A methionine on a loop, just ahead of an exposed strand edge, is the landmark of this site on a GTP-binding protein from Rhizobium.

Target sequence: VLGIGAFDLKNILAIDPNILDEHDHEHDQTIGCVAIRDYEALDPAALNRWLTRLVQEIGNDLFRMKGVLNFAGEARRYVFHGVHMTLEGRPGKIWQPSEARLSDLVFIGRNLDERGLREGFRSCLANPHALAS

Starting minibinder, 67 residues: EEEREEVRVIREEDGDVVVVLRDSKGDVILKVVMEDGHFRITATSPKNRPLALIAFFKFIFLFLKKN

Folding the sequences together gives this model.
């Protein structure tokens, strides 16, 4: 196993499967798409915490997500795609020197809070734009 | 109270690492297939989809912590 311990899986799986209440939003059924692009590198731990919280808040209304992640300190971008009941992730190509690094995420779902998504993502930036030198 | 949860590595087709989570009734709720940093998590029903999302993001984090 690629450094993922069974203990971590047990902790993940100890979460009550019913922690997300059913969302019945019959009176507000807007399907939307929120795209986020940011050139700052991400802190993996912060991203993990934010996305975990996001799922607890809107998991039933989040139908699809897809993205490319620029993690601080990593030479490769990370690519993920989630639709329906299946999620897939993998390291992608190495960032080329002539290429601007960026994270590019798309969320598709019902009643998405665009401001909340953008603010939550921003909280995951590892190193603010520090080109002062 | 601890739930009866099993995480088992089951080798299926071509030596892929498969991790299965079961609930207290023994029903499979998540299936994780892993190979060289490529992983796929499948929920077995819509009720289990939020858990699959949570596990997925934890897997990304744990993968990046690899020494």
């Amino acid at each position: 196993v690629l450094g993922i311990g069974a203990f971590d899986l047990k902790n993940i799986l100890a979460i009550d499967p019913n922690i997300l209440d059913e969302h019945d939003h019959e009176h507000d059924q807007t399907i939307g798409c929120v795209a986020i692009r940011d050139y700052e590198a991400l802190d993996p731990a912060a991203l993990n915490r934010w996305l975990t919280r996001l799922v607890q808040e809107i998991g039933n209304d989040l139908f699809r997500m897809k993205g490319v992640l620029n993690f601080a300190g990593e030479a490769r971008r990370y690519v993920f795609h989630g639709v329906h009941m299946t999620l897939e992730g993998r390291p992608g190509k190495i960032w080329q020197p002539s290429e601007a690094r960026l994270s590019d995420l798309v969320f598709i779902g019902r009643n998405l809070d665009e401001r909340g998504l953008r603010e939550g993502f921003r909280s995951c930036l590892a190193n603010p734009h520090a080109l002062a030198s | 109270e601890e739930e009866r949860e099993e995480v088992r590595v089951i080798r299926e087709e071509d030596g892929d690492v498969v991790v299965v989570l079961r609930d207290s009734k023994g029903d499979v709720i998540l299936k994780v297939v892993m190979e060289d940093g490529h992983f796929r998590i499948t929920a077995t029903s819509p009720k289990n989809r939020p858990l699959a999302l949570i596990a997925f993001f934890k897997f990304i984090f744990l993968f990046l912590k690899k020494n």

The binder pairs its fourth strand with the target's Met85 to Gly89 and lays its helix across the neighbouring hydrophobic surface. All structures and binding changes here are computed predictions rather than measurements.

## Round 1: position 58

With Lys58 to Leu in the binder's helix, estimated affinity is far higher than at the start, and the substitution is kept. The lysine lies against target Ile12, whereas the leucine makes a backbone hydrogen bond to target Asn48. The binder repositions, giving up packing against target Leu9, Leu20 and Met85, so no single contact explains the gain.

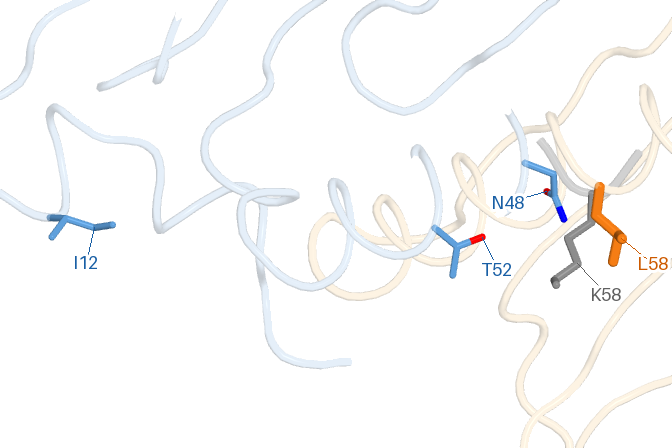
Lys58 to Leu, with the old side chain gray, the new one orange, and target Ile12, Asn48 and Thr52 blue. In every panel, a dashed line is a polar contact in that particular model; the text follows the consensus of the predictions, so the two can differ.

## Round 2: position 36

The next substitution is Asp36 to Ile, and a large predicted impairment follows. This loop aspartate only grazes target Pro91, yet the variant cannot be placed reliably. The contacts do not explain why, and aspartate stays.

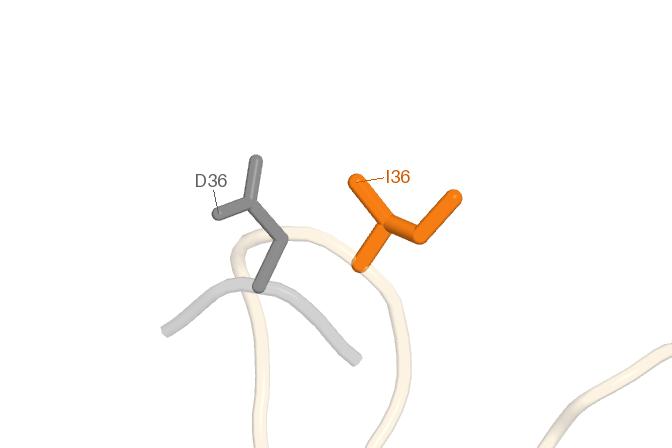
Asp36 to Ile, overlaid on the earlier pose.

## Round 3: position 56

Under Phe56 to Lys, modelled affinity falls sharply. The helix phenylalanine rests on target Phe80, Leu87, Glu88 and Gly89, while lysine yields no dependable pose. Burying a charge there is probably costly, and the ring stays.

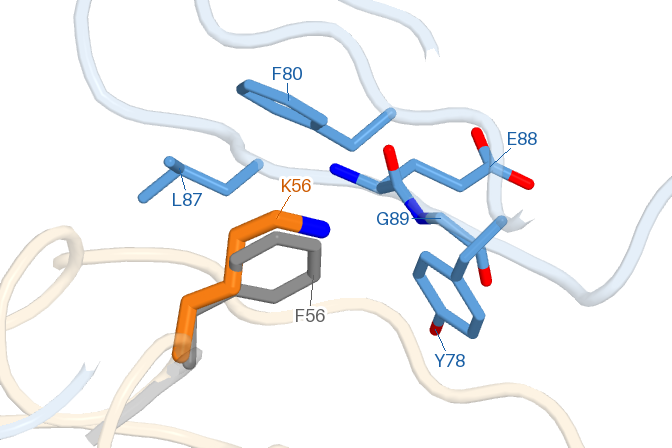
Phe56 to Lys on the earlier pose, near target Phe80, Leu87, Glu88 and Gly89.

## Round 4: position 54

The Ile54 to Thr variant is estimated to bind more weakly than the best design so far, and is dropped. Isoleucine spans Thr52 and Val55 on the target's helix. The smaller, polar threonine reaches only Thr52, suggesting a loss of useful hydrophobic packing.

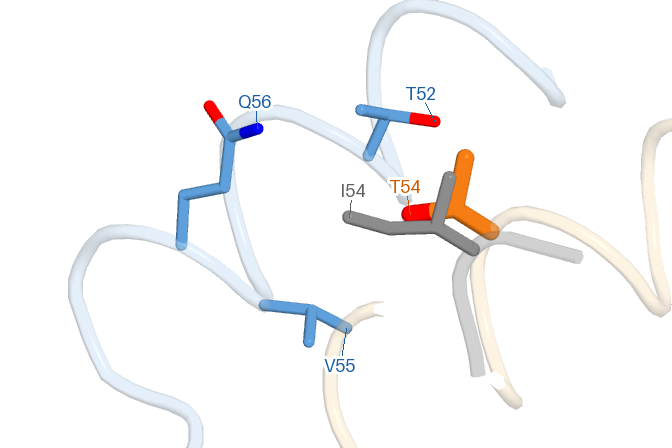
Ile54 to Thr beside target Thr52, Val55 and Gln56.

## Round 5: position 41

Changing Ile41 to Val in the pairing strand enhances predicted binding, and valine is carried forward. Both residues hydrogen-bond to target Leu87, backbone to backbone, but binder Ala43 now regains its packing against target Met85. The smaller side chain may let the strand settle better.

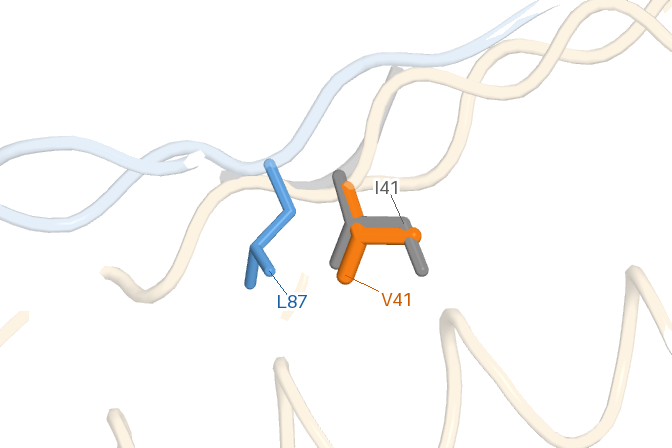
Ile41 to Val opposite target Leu87.

## Round 6: positions 53 and 61

Under Leu53 to Met and Phe61 to Tyr, computed affinity rises, and both helix substitutions are kept. Methionine retains target Val55 and Leu87 but loses Met65, while tyrosine retains target Pro44 and Ala45 and adds Asn48, a plausible neighbour for a more polar ring. Binder Ala43 stops packing against target Met85. Neither substitution can be credited alone.

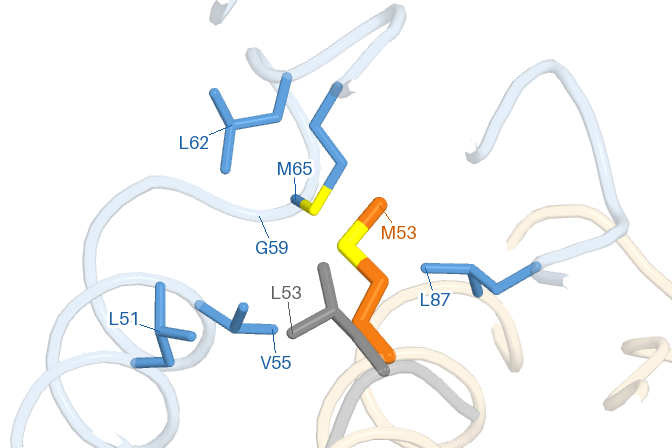
Leu53 to Met among target Val55, Met65 and Leu87.

## Round 7: position 38

With His38 to Phe, estimated affinity is close to that of the best design so far. The strand histidine hydrogen-bonds to target Glu88 and leans on Arg90, while phenylalanine lies against both. Packing perhaps offsets the lost bond, and histidine stays.

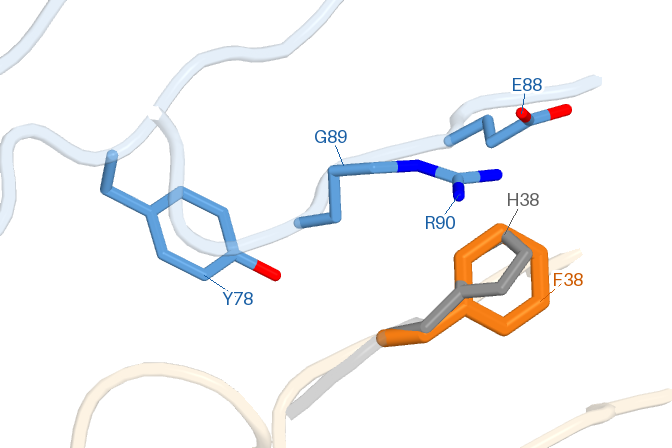
His38 to Phe beside target Glu88 and Arg90.

## Round 8: positions 40, 43, 49 and 61

The binder takes Arg40 to Lys, Ala43 to Arg, Arg49 to Lys and Tyr61 to Thr. Predicted binding is severely impaired, no reliable pose emerges, and none is kept. Beforehand, Arg40 forms a salt bridge with target Glu88, Ala43 pairs with target Met85, Arg49 hydrogen-bonds to the backbone of target Leu62 and His84, and Tyr61 covers target Pro44, Ala45 and Asn48. Disturbing any of these could be responsible.

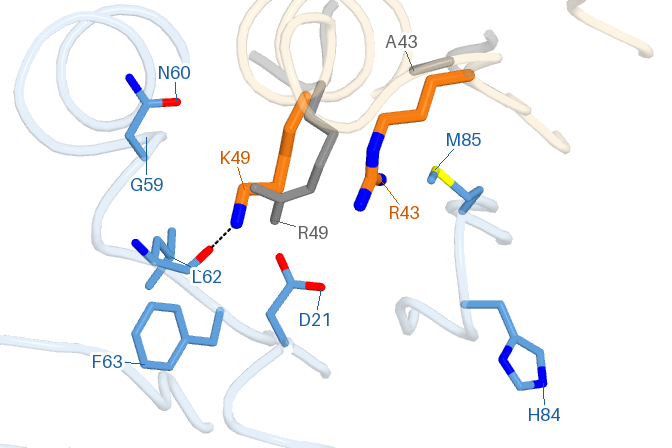
Arg49 to Lys and Ala43 to Arg near target Leu62, His84 and Met85.

## Round 9: position 57

Under Phe57 to Trp, modelled affinity hardly moves, so phenylalanine remains. Both rings reach from the helix to target Leu51, Met65 and Phe80, and tryptophan also touches Leu69. The pocket seems to accept the larger ring without rewarding it.

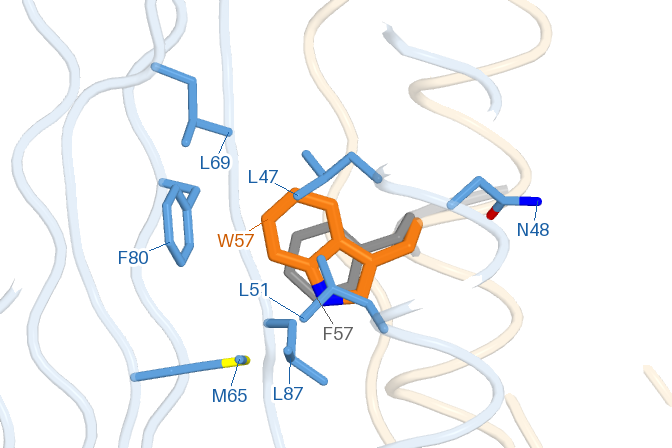
Phe57 to Trp among target Leu51, Met65, Leu69 and Phe80.

## Round 10: position 58

The Leu58 to Arg variant is estimated to bind about as well as the best design so far, and leucine stays. The pose changes, but either residue merely brushes target Asn48. Since arginine is tolerated, removing a positive charge is unlikely to explain round 1.

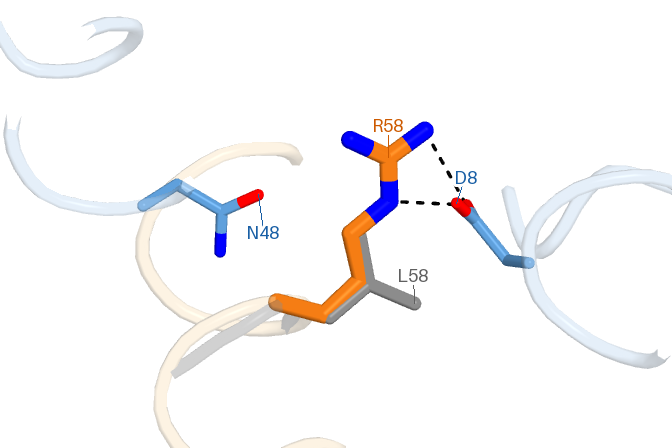
Leu58 to Arg near target Asp8 and Asn48, with the old binder overlaid on the new pose.

## Round 11: positions 57 and 64

Combining Phe57 to Trp with Leu64 to Ile has no net effect on predicted binding, and neither is adopted. Tryptophan again adds target Leu69, while isoleucine, near the helix end, keeps leucine's contacts with target Pro44, Phe71 and Glu74.

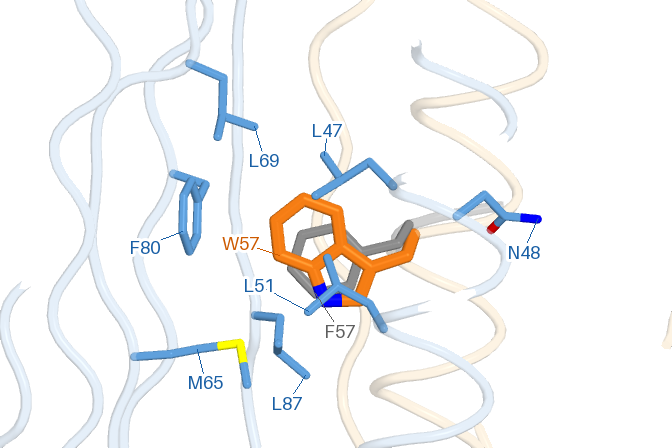
Phe57 to Trp with target Leu51, Met65, Leu69 and Phe80.

## Round 12: position 56

Under Phe56 to Asn, computed affinity drops steeply, and the variant is discarded. The ring's packing against target Phe80 and Leu87 to Gly89 gives way to an uncertain pose. Asparagine is neutral, so lost hydrophobic bulk is probably a problem it shares with lysine.

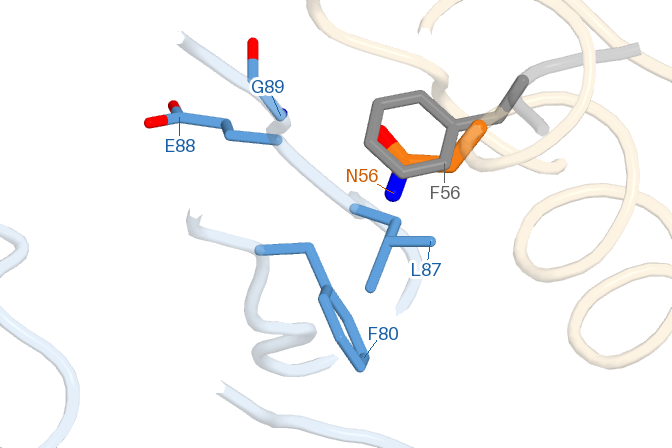
Phe56 to Asn near target Phe80, Leu87, Glu88 and Gly89.

## Round 13: position 56

With Phe56 to Leu, estimated affinity is lower than that of the best design so far, and phenylalanine stays. Leucine holds target Leu87 and Glu88 but misses Phe80 and Gly89. The penalty is milder than with lysine or asparagine, as expected if this patch needs a broad hydrophobic side chain.

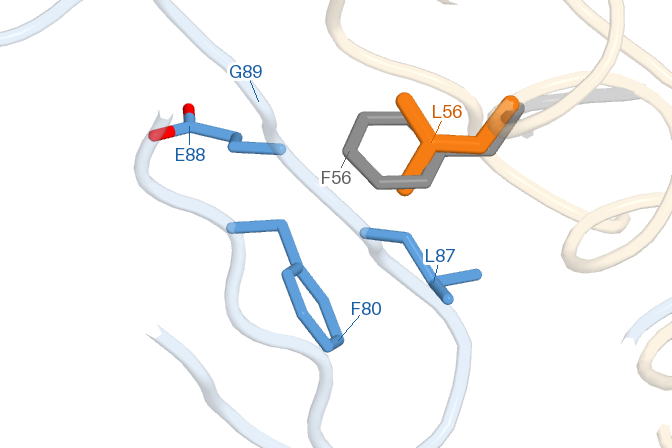
Phe56 to Leu beside target Phe80, Leu87, Glu88 and Gly89.

## Round 14: positions 18, 27, 39 and 57

The substitutions are Val18 to Asp, Asp27 to Asn, Phe39 to Ile and Phe57 to Trp. Predicted binding improves, and all are carried forward. Positions 18, in the second strand, and 27, in a loop, have no persistent target contact before or after. Ile39, whose branched side chain suits a strand, preserves the backbone bond to target Gly89, and Trp57 adds target Leu69. Tryptophan alone makes little difference in round 9, so the gain presumably involves at least one of the others.

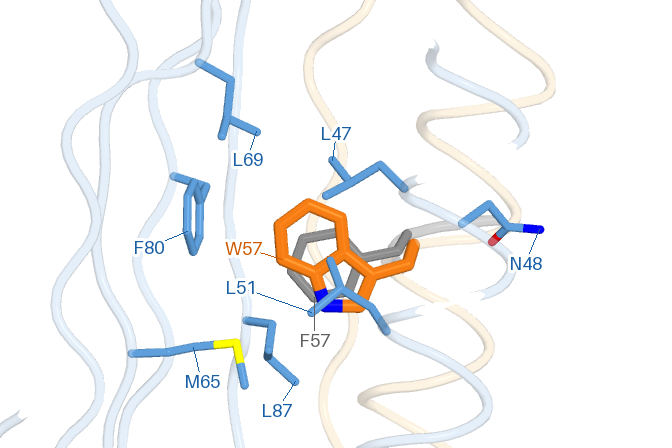
Phe57 to Trp amid target Leu51, Met65, Leu69 and Phe80.

## Round 15: position 52

Under Ala52 to Gln, modelled affinity declines, and alanine stays. The helix alanine scarcely reaches target Leu87, whereas glutamine packs against it and hydrogen-bonds to the backbone of target Met85. However, binder Arg49 loses its bond to target Leu62, which may outweigh the new contacts.

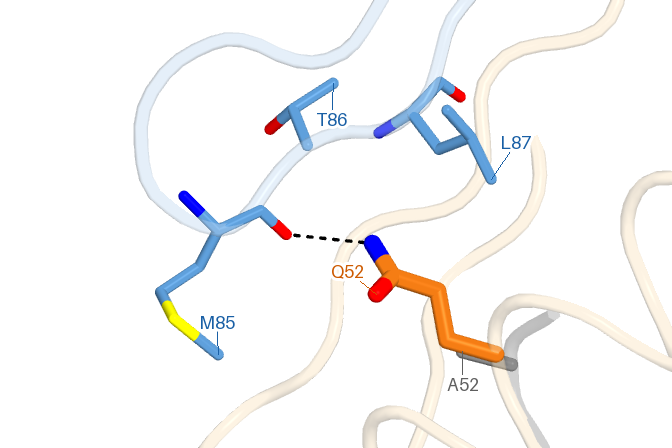
Ala52 to Gln beside target Met85, Thr86 and Leu87.

## Round 16: positions 41 and 60

With Val41 to Pro and Ile60 to Phe, estimated affinity is far below that of the best design so far. No convincing pose remains, and both are dropped. Proline lacks the amide hydrogen used in strand pairing, here with target Leu87, and phenylalanine could crowd target Phe71 and Tyr78, where isoleucine fits. Either or both may be at fault.

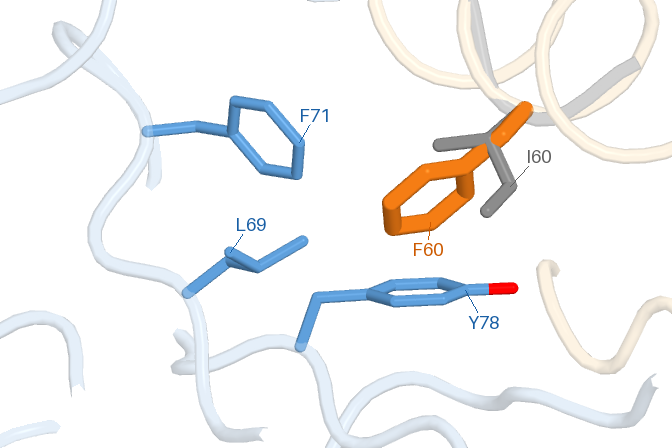
Ile60 to Phe on the earlier pose, near target Leu69, Phe71 and Tyr78.

## Round 17: positions 36, 39, 45 and 49

The binder receives Asp36 to Leu, Ile39 to Phe, Ser45 to Ala and Arg49 to His. Predicted binding suffers greatly, and the set is rejected. The binder shifts, and none of the new residues holds a lasting contact. Gone are Ile39's pairing with target Gly89, Arg49's bonds to target Leu62 and His84, and Arg40's salt bridge to target Glu88. Histidine's shorter reach is one possible cause, but it is not tested alone.

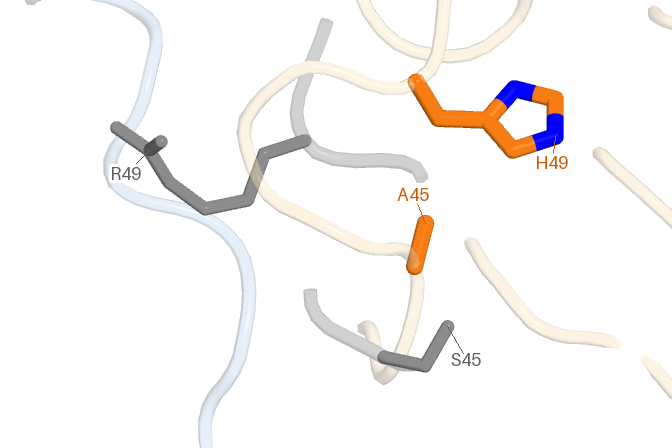
Arg49 to His and Ser45 to Ala, with the old binder overlaid on the new pose.

## Round 18: positions 38 and 50

Under His38 to Phe and Pro50 to Val, computed affinity stays about level, and neither is kept. Phenylalanine retains the packing against target Glu88 and Arg90 without histidine's hydrogen bonds. Proline skims target Val55 and Asn60, whereas valine rests on Gly59. New packing elsewhere, against target Gln56, Met65 and Tyr78, brings no net benefit.

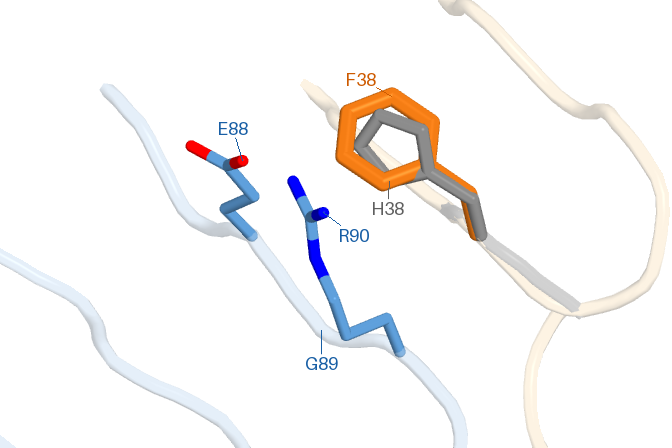
His38 to Phe beside target Glu88, Gly89 and Arg90.

## Round 19: position 64

The Leu64 to Ile variant's estimated affinity roughly matches that of the best design so far, so leucine stays. Both isomers contact target Pro44, Phe71 and Glu74. They appear interchangeable, even though binder Met53 now reaches target Gly59 and binder Phe63 reaches target Tyr78.

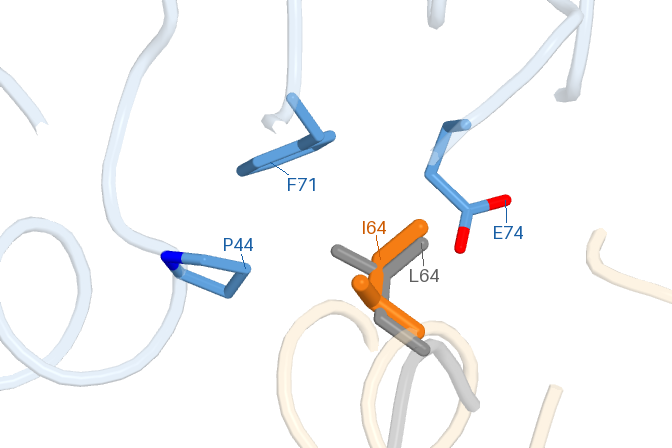
Leu64 to Ile against target Pro44, Phe71 and Glu74.

## What the target wants

The overall best is the round 14 design, which includes the substitutions from rounds 1, 5 and 6 and is predicted to bind far better than the start.

Final sequence: EEEREEVRVIREEDGDVDVVLRDSKGNVILKVVMEDGHIRVTATSPKNRPLAMIAFWLFIYLFLKKN

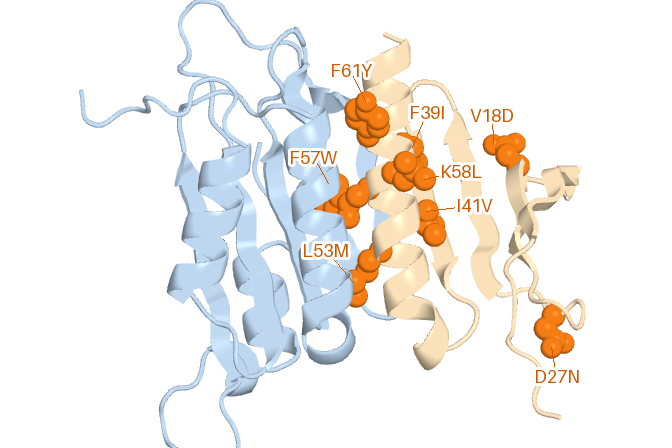
The final complex, with the target pale blue, the binder pale orange, and side chains that differ from the start as orange spheres.

The predictions favour a binder strand whose positions 39, 41 and 43 pair with target Gly89, Leu87 and Met85, with valine preferred to isoleucine at 41. Around it, binder Arg40 meets target Glu88 and binder Arg49 reaches the backbone of target Leu62 and His84, although neither arginine is varied alone.

On the binder's helix, they favour a broad hydrophobic ring at 56 most clearly, along with isoleucine over threonine at 54, a small residue at 52, and Met53 together with Tyr61. Leucine or arginine serves at 58, phenylalanine or tryptophan at 57, and leucine or isoleucine at 64. They argue against polar or smaller residues at 56, isoleucine in place of the loop's Asp36, and changes that cost hydrogen bonds to the target's backbone.